Tuning a minibinder against ribose 5-phosphate isomerase B

The starting design is a 63-residue minibinder that lays two helices against a helical face of bacterial ribose 5-phosphate isomerase B. The structures described here are computed, and the effect of each mutation is inferred from a prediction of the interface, with nothing measured.

The target sequence is: MKIAIASDHAGFKYKELVKKYLSSKQIEFEDFGTSDEQLCDYPDYIAPAARALQERKVDRLIVLGGSGNGEAIVANRFRGVRCCLCLNVEMARLARMHNDSNAISIGQRLIGEDQLLTIVDTWIDTNFEGGRHARRIAKIDSSALQSSTNSIASSLAKTRN

The starting binder is: HEEYDYDDDDDEEGEARRRKRIKELLKMVSKNDGNEEAWEELWKVLKEDREEERRRYERRRYQ

Modelled complex:
């Protein structure tokens, strides 16, 4: 398993703690930044990491920020990425069990340092349940693509040919 | 009648002790990433913490 990890400045300290944990478990990871606590724009770091997951260069993604909301939004713009915002251990377990989450978002300002690694550890070690959940998950990308494709294709056909 | 009391105060104190121990272990591994004994203990405490969260969820479901 290889994990992409990224944050903005507000998630930087927790990103570095998660990297230490991953190293301790001998889990391979690639750090997409940021590299310090200087103010930055989260899409600059989260988008390349999410693209690596979408392109299957990594198996999972961990993104971190202040609340984690913006990071989850960016990650979920990439088809095939299922990023869950995880504020506690139960959210991380259910993200795996029910949603086959391949990405999580963590809010450094919202989660205690003493809960961070339990959230990550739970998410890494929890299996997807399959069954009815697999059928529902299969509809995620097709539902979004169908609506977008029909609208865009119709508009382009009228203006270009 | 006599009830098995899964005392909420005991759960809260148990959780507080685990959180305190996790903080202590995080300080140890931050000082020395190569402290294998501290990492192994941290992994054990993290596993206990997630198992307790799972048990809390199951107790709500069956009560």
């Amino acid at each position: 398993m290889k994990i992409a990890i990224a944050s903005d400045h507000a998630g930087f300290k927790y990103k570095e703690l998660v990297k230490k944990y991953l190293s301790s478990k001998q889990i391979e990871f690639e750090d997409f930044g940021t590299s310090d606590e200087q103010l930055c724009d989260y899409p600059d770091y989260i988008a390349p990491a999410a693209r690596a997951l979408q392109e299957r260069k990594v198996d999972r993604l961990i993104v971190l920020g202040g609340s984690g909301n913006g990071e989850a939004i960016v990650a979920n713009r990439f088809r095939g990425v299922r990023c869950c915002l995880c504020l506690n251990v139960e959210m991380a377990r259910l993200a795996r069990m029910h949603n086959d989450s391949n990405a999580i978002s963590i809010g450094q300002r919202l989660i205690g340092e003493d809960q961070l690694l339990t959230i990550v550890d739970t998410w890494i070690d929890t299996n997807f349940e399959g069954g009815r959940h697999a059928r529902r998950i299969a509809k995620i990308d097709s539902s979004a693509l169908q609506s977008s494709t029909n609208s865009i294709a119709s508009s382009l056909a009228k203006t270009r040919n | 009648h006599e009830e098995y009391d899964y005392d909420d105060d005991d759960d809260e104190e148990g959780e507080a002790r685990r959180r305190k121990r996790i903080k202590e272990l995080l300080k140890m591994v931050s000082k020395n990433d190569g402290n294998e004994e501290a990492w192994e203990e941290l992994w054990k405490v993290l596993k206990e913490d997630r198992e307790e969260e799972r048990r809390r969820y199951e107790r709500r479901r069956y009560q």

On the binder's first helix, R19, I22 and K23 gather around the target's D114, while L26 rests on target E113 and L117. In the connecting loop, D33 forms a salt bridge with target K20. The second helix brings W39 and W43 to the area around target Y21 and S24, then L46 and D49 to target T118. Farther along, R50 pairs with the target's D121 and D125, and E53, R54 and Y57 touch target V89, R93 and E90, respectively.

Each candidate is made from the best design so far, the parent sequence, and compared with it.

For the K23E variant, binding to the target probably deteriorates. The lysine on the first helix lies against target D114. Glutamate still touches that aspartate, but brings a negative charge close to another, and repulsion is the likely cost. The parent keeps K23.

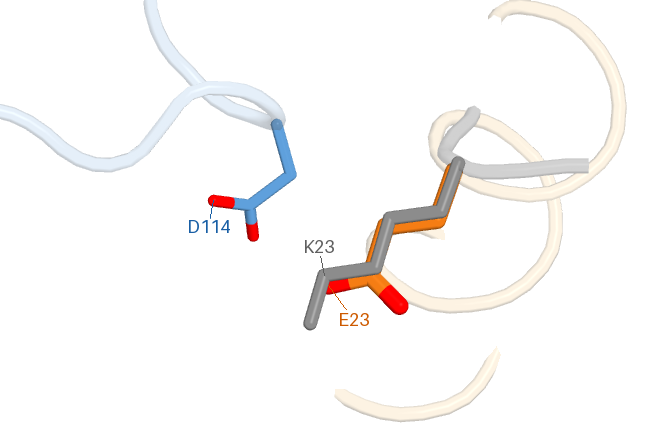
K23E beside target D114, with the old side chain in gray, the new one in orange and the target's residues in blue. Only one of the repeated predictions is pictured each time, with dashes for its possible hydrogen bonds; the text counts only contacts that most of the models share.

Here D33Y, in the loop, lowers predicted binding. The binder's aspartate both touches target K20 and forms a salt bridge with it. Tyrosine maintains the contact but has no charge to offer, which suggests that a larger ring is a poor exchange for the ion pair. D33 stays.

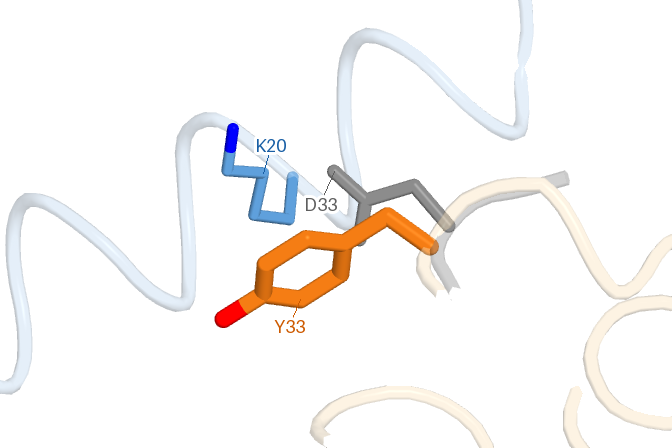
D33Y and target K20.

Carrying I22L and L26D, the binder is predicted to bind far worse than the parent sequence, and it has no reliable position on the target. In the parent, these first-helix residues cover target D114, E113 and L117. An aspartate in that acidic and partly nonpolar area looks like the harsher change, but this candidate cannot separate the two mutations. Neither is kept.

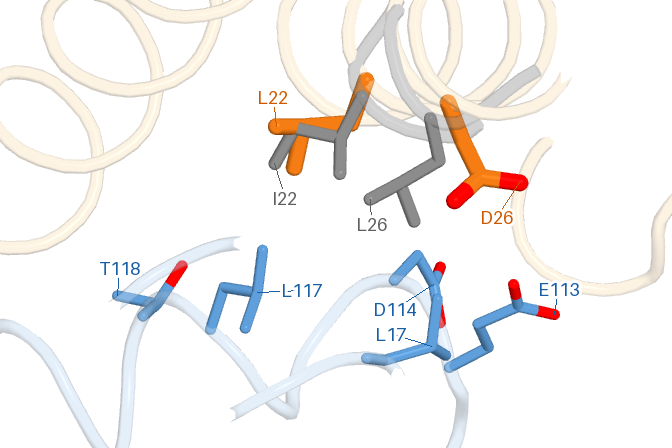
I22L and L26D laid onto the parent's pose, near target L17, E113, D114, L117 and T118.

With I22M, the modelled binder holds the target about as firmly as before. Methionine leans on target D114 just as isoleucine does. New contacts appear on the second helix, where binder L42 meets target L117, L46 meets D121 and Y57 meets L94, but they bring no clear benefit. Position 22 seems to accept either nonpolar side chain, and the parent retains isoleucine.

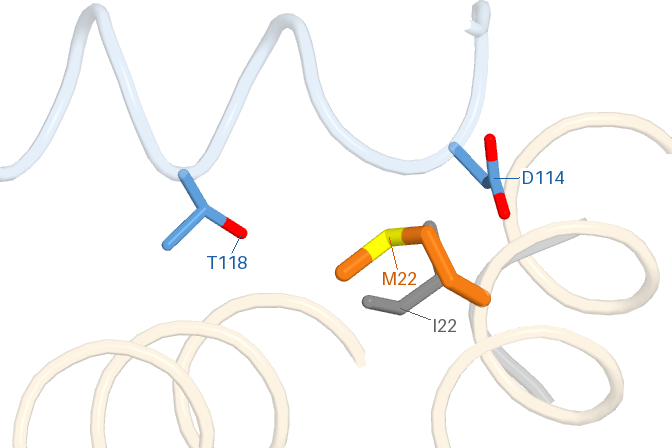
I22M with target D114 and T118.

For the R50E variant, binding probably deteriorates sharply, and no dependable pose emerges. The arginine on the second helix forms salt bridges with target D121 and D125. In the same arrangement, glutamate would remove those attractions and face the aspartates with a charge like their own, a plausible reason for so large a loss. The mutation is dropped.

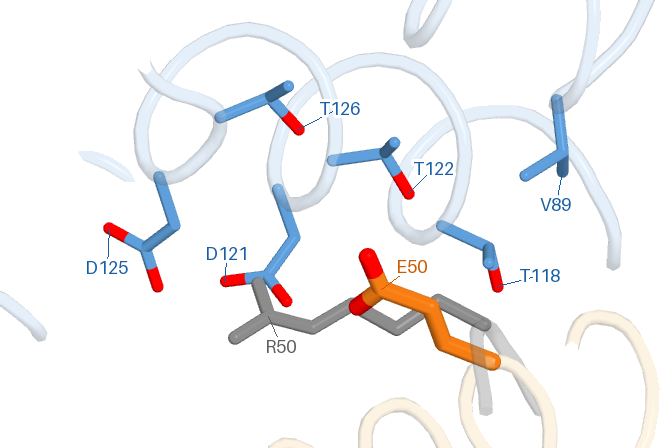
R50E laid onto the parent's pose, with target V89, T118, D121, T122, D125 and T126.

Here L26D alone greatly lowers predicted binding and leaves the binder's placement uncertain. Leucine provides a nonpolar surface against target L117 and E113. Aspartate is shorter, costly to shield from water and liable to be repelled by E113. This mutation is enough to produce a loss like that seen when it comes with I22L, although the effect of I22L alone remains unknown. L26 stays.

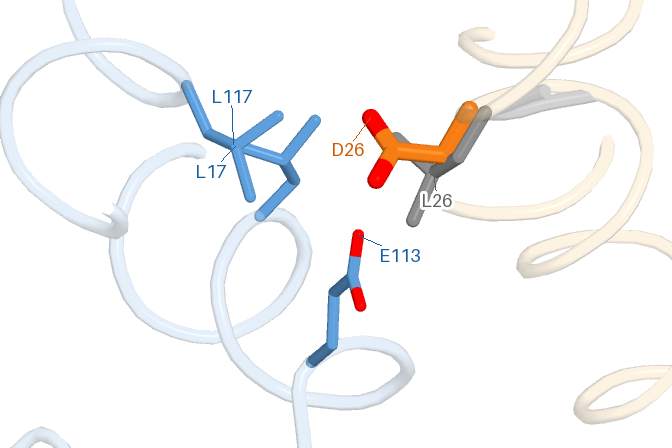
L26D laid onto the parent's pose, near target L17, E113 and L117.

Carrying R19T, the binder is expected to bind much worse than the parent sequence, with no trustworthy pose. From the first helix, arginine reaches across target D114 and Q115 and forms a salt bridge with D114. Threonine is short and neutral, so it probably supplies neither the reach nor the attraction. The parent keeps R19.

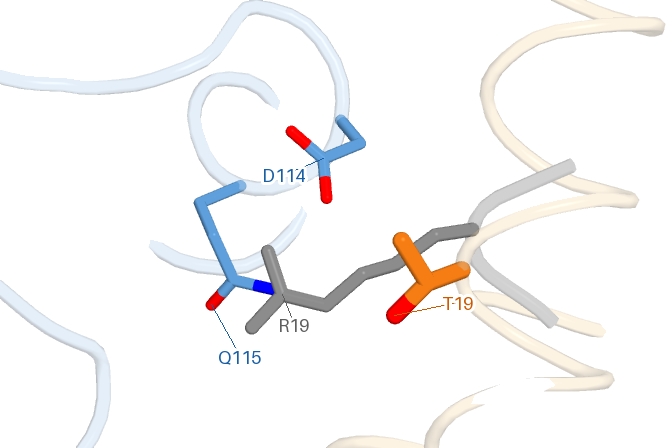
R19T with target D114 and Q115.

With K23R, the binder is predicted to hold the target more firmly. Lysine only rests against target D114, whereas arginine also forms a salt bridge with it. Both are positive, so the advantage probably lies in the reach and shape of arginine's broad guanidinium group, which pairs well with a carboxylate. That fits the poorer result for glutamate here. K23R enters the parent sequence.

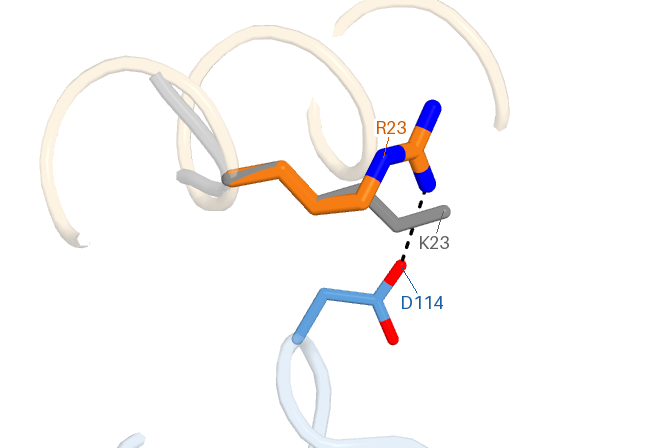
K23R beside target D114.

For the R50Y variant, binding probably falls a long way, and the binder cannot be placed with confidence. In the current parent, R50 pairs with target D121 and D125, touches T122 and makes a backbone hydrogen bond with R93. Tyrosine is large and can form hydrogen bonds, but it is neutral. Taken with R50E, this suggests that the site needs a positive charge, and that simply avoiding repulsion is not enough. R50 remains.

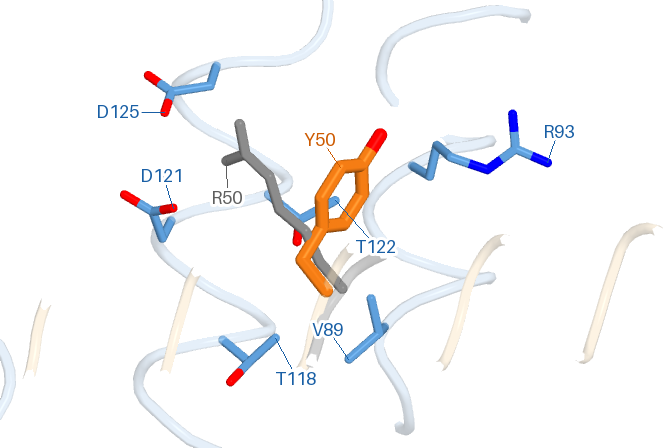
R50Y among target V89, R93, T118, D121, T122 and D125.

Here S30H, toward the end of the first helix, raises predicted binding. Serine only grazes target K20. The larger histidine settles against target L17 and E113 and forms a hydrogen bond with E113, so a ring with polar nitrogens seems well suited to this mixed surface. The candidate comes out ahead even though binder D33 loses its salt bridge to K20. S30H joins K23R in the parent sequence.

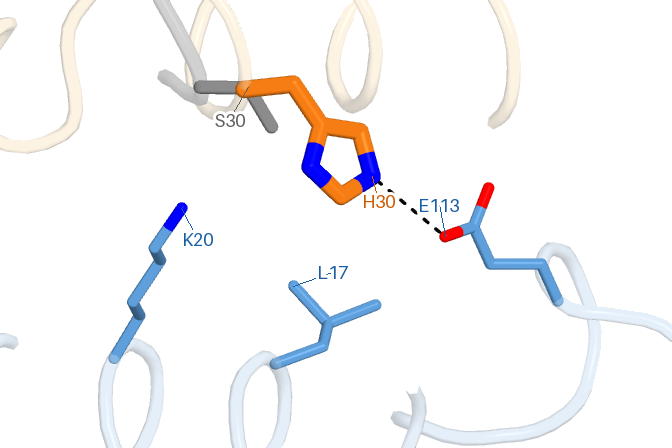
S30H with target L17, K20 and E113.

Carrying D9Q, the binder is predicted to bind much like the parent sequence. Neither aspartate nor glutamine makes a lasting contact with the target from this early position on the first helix. Binder R50 picks up a contact with target T122, to no evident effect. Removing a charge away from the interface appears to matter little here, and D9 stays.

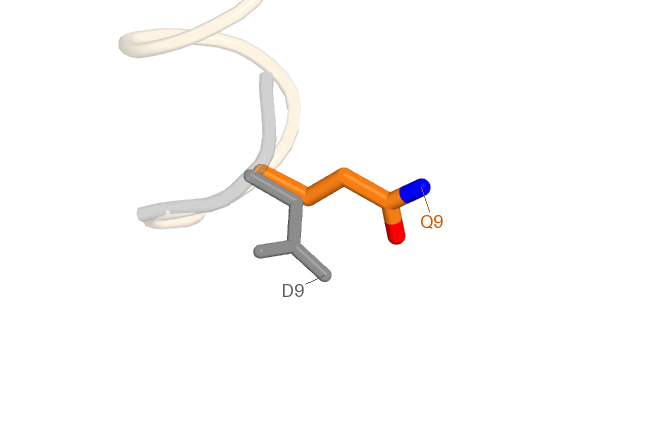
D9Q, with no target residue close enough to draw.

With R19Q and E53T, the modelled binder holds the target far less firmly and lacks a reliable pose. In this parent, R19 lies along target D114 and Q115 and hydrogen bonds to the backbone of D114, while E53 touches target V89. The mutations remove a charge and shorten a side chain on each helix, so this result alone cannot say which is responsible. Both are set aside.

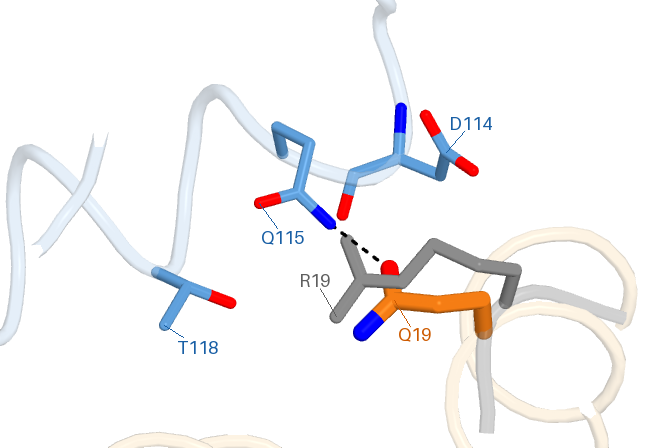
R19Q, from the R19Q and E53T candidate, with target D114, Q115 and T118.

For the variant with R19Q alone, binding probably deteriorates severely, again without a dependable pose. E53T is therefore not needed for a loss of this size. Glutamine could in principle donate a hydrogen bond to the backbone of target D114, but like threonine it is shorter than arginine and uncharged. The position seems to need length, positive charge or both, and the parent is unchanged.

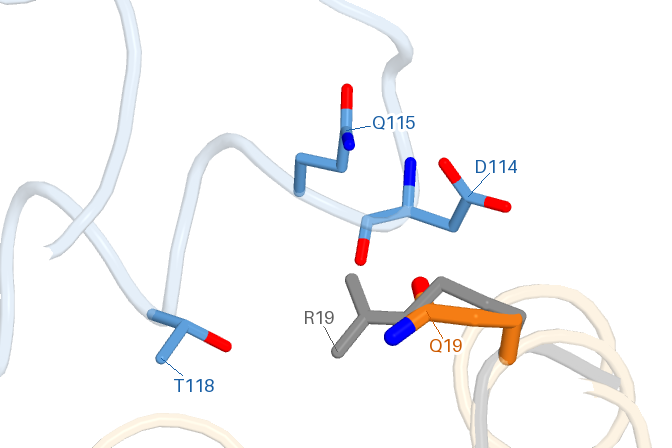
R19Q laid onto the parent's pose, near target D114, Q115 and T118.

Here R54Q, on the second helix, lowers predicted binding. Glutamine touches target R93 just as arginine does. Elsewhere, binder R50 gains a backbone hydrogen bond with R93 and a contact with target T122, and binder Y57 reaches target L94. These contacts do not explain the decline. R54 is retained.

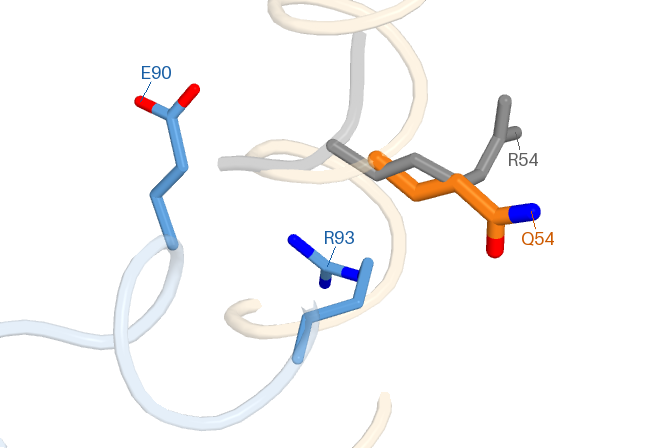
R54Q with target E90 and R93.

Carrying E40A and W43R, the binder is predicted to bind better than the parent sequence. Position 40 has no persistent target contact as either glutamate or alanine. At 43, tryptophan rests on target S24 and K25 and hydrogen bonds to S24. Arginine keeps that bond and the K25 contact, and adds a hydrogen bond to the S24 backbone. Binder R50 also comes to touch target T122.

A flexible hydrogen bond donor may suit the S24 area better than a rigid ring. Still, E40A could help indirectly, since alanine favors helices, and the two mutations share the credit. Both enter the parent sequence.

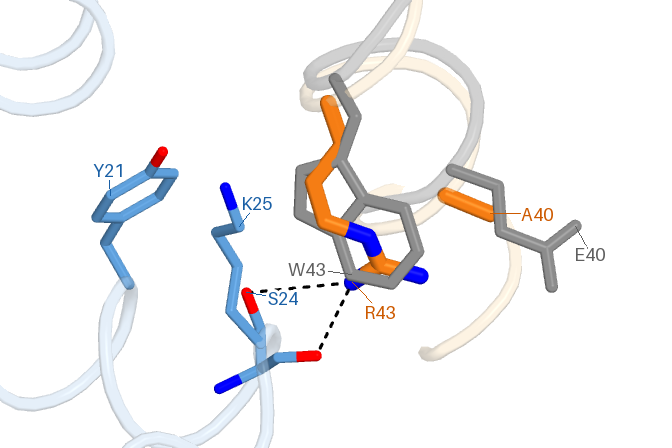
W43R and E40A with target Y21, S24 and K25.

With R19Q in this updated parent, the binder is expected to hold the target far more weakly, and its placement is uncertain. R19 still lies against target D114 and Q115 in the parent and bonds to the D114 backbone. The gain from the second-helix mutations apparently cannot make up for replacing it, so arginine stays.

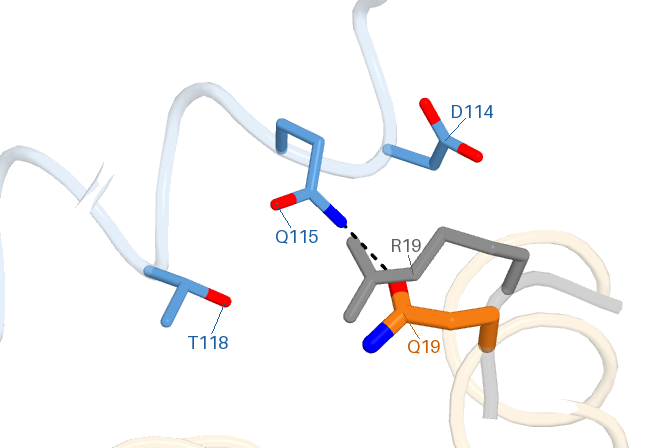
R19Q beside target D114, Q115 and T118.

For the variant combining R19Q and R54Q, binding probably drops steeply, with no convincing pose. The mutations replace the arginine at target D114 and Q115 and the one at target R93. R19Q alone already produces a large loss in this parent, so any added cost of R54Q is hidden. Neither is carried forward.

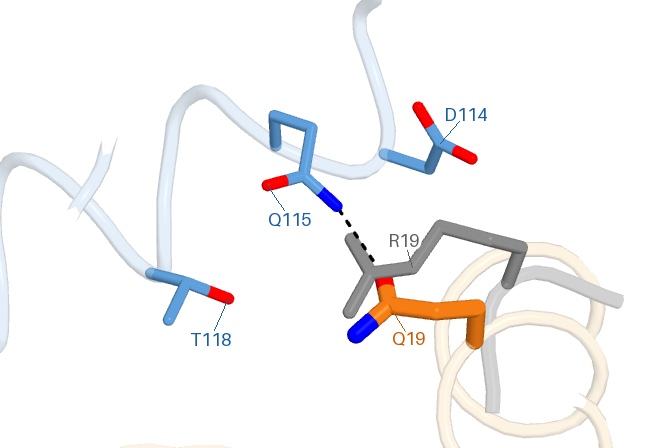
R19Q, from the R19Q and R54Q candidate, with target D114, Q115 and T118.

Here V29I and R61L keep predicted binding roughly steady. Position 29 on the first helix and position 61 on the second make no consistent target contact before or after, so the added nonpolar surface seems to find no partner. Binder H30 slips off target L17 without a clear penalty. The parent stays as it is.

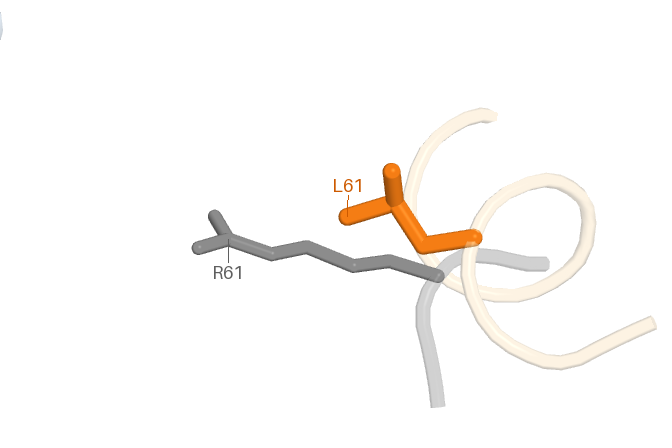
R61L, from the V29I and R61L candidate, with no target residue close enough to draw.

Carrying E53T and R54Q, the binder is predicted to bind about as well as the parent sequence. In the parent, E53 touches target V89 and R54 touches target R93. Both new side chains instead hydrogen bond to R93, a natural partner for their oxygen atoms. Binder L46 gains a contact with target D121, Y57 meets target M97, and R61 forms a salt bridge with target E129.

Meanwhile, binder R43 loses a hydrogen bond to target S24, and D49 lets go of target T118. The gains and losses may simply cancel. Because the parent has changed since R54Q was tried alone, it is unclear whether E53T compensates for it. The pair is not adopted.

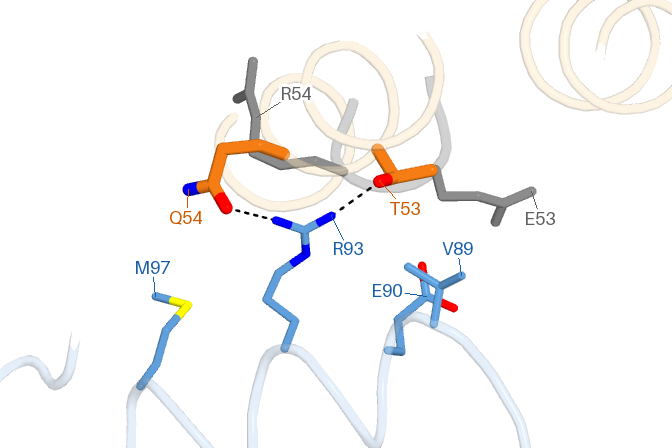
E53T and R54Q with target V89, E90, R93 and M97.

The best design overall carries K23R, S30H, E40A and W43R. It is predicted to bind far better than the starting design, and its modelled interface is a confident one, with the salt bridge between binder D33 and target K20 back in place.

Its sequence is: HEEYDYDDDDDEEGEARRRKRIRELLKMVHKNDGNEEAWAELRKVLKEDREEERRRYERRRYQ

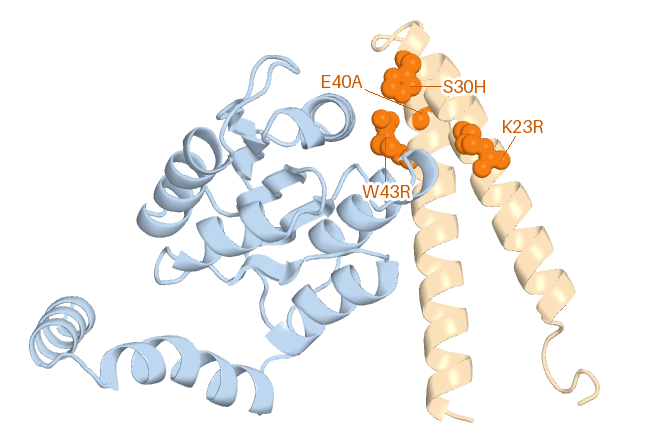
The final complex, with the target in pale blue, the binder in pale orange and the side chains that differ from the start as orange spheres.

Above all, the predictions favor arginines facing this target's acidic patches, with a nonpolar contact nearby. Binder R19 belongs at target D114 and Q115, and R50 at target D121 and D125, since every replacement tried for either causes a large predicted loss. Position 26 favors leucine over aspartate beside target L17, E113 and L117. At position 23, arginine pairs with target D114 better than lysine does.

Around that core, the predictions favor histidine at 30 against target L17 and E113, aspartate at 33 for target K20, and arginine at 43 for target S24, the last tested only together with A40. R54 is preferred to glutamine when changed alone, and position 22 accepts isoleucine or methionine. Binder W39, L46, D49 and Y57 also line the interface, but their importance is untested. The things to avoid are acidic side chains at 23, 26 and 50, and neutral substitutes for the arginines at 19 and 50. The changes tried at 9, 29 and 61, which lack lasting target contacts in this design, offer no clear predicted gain.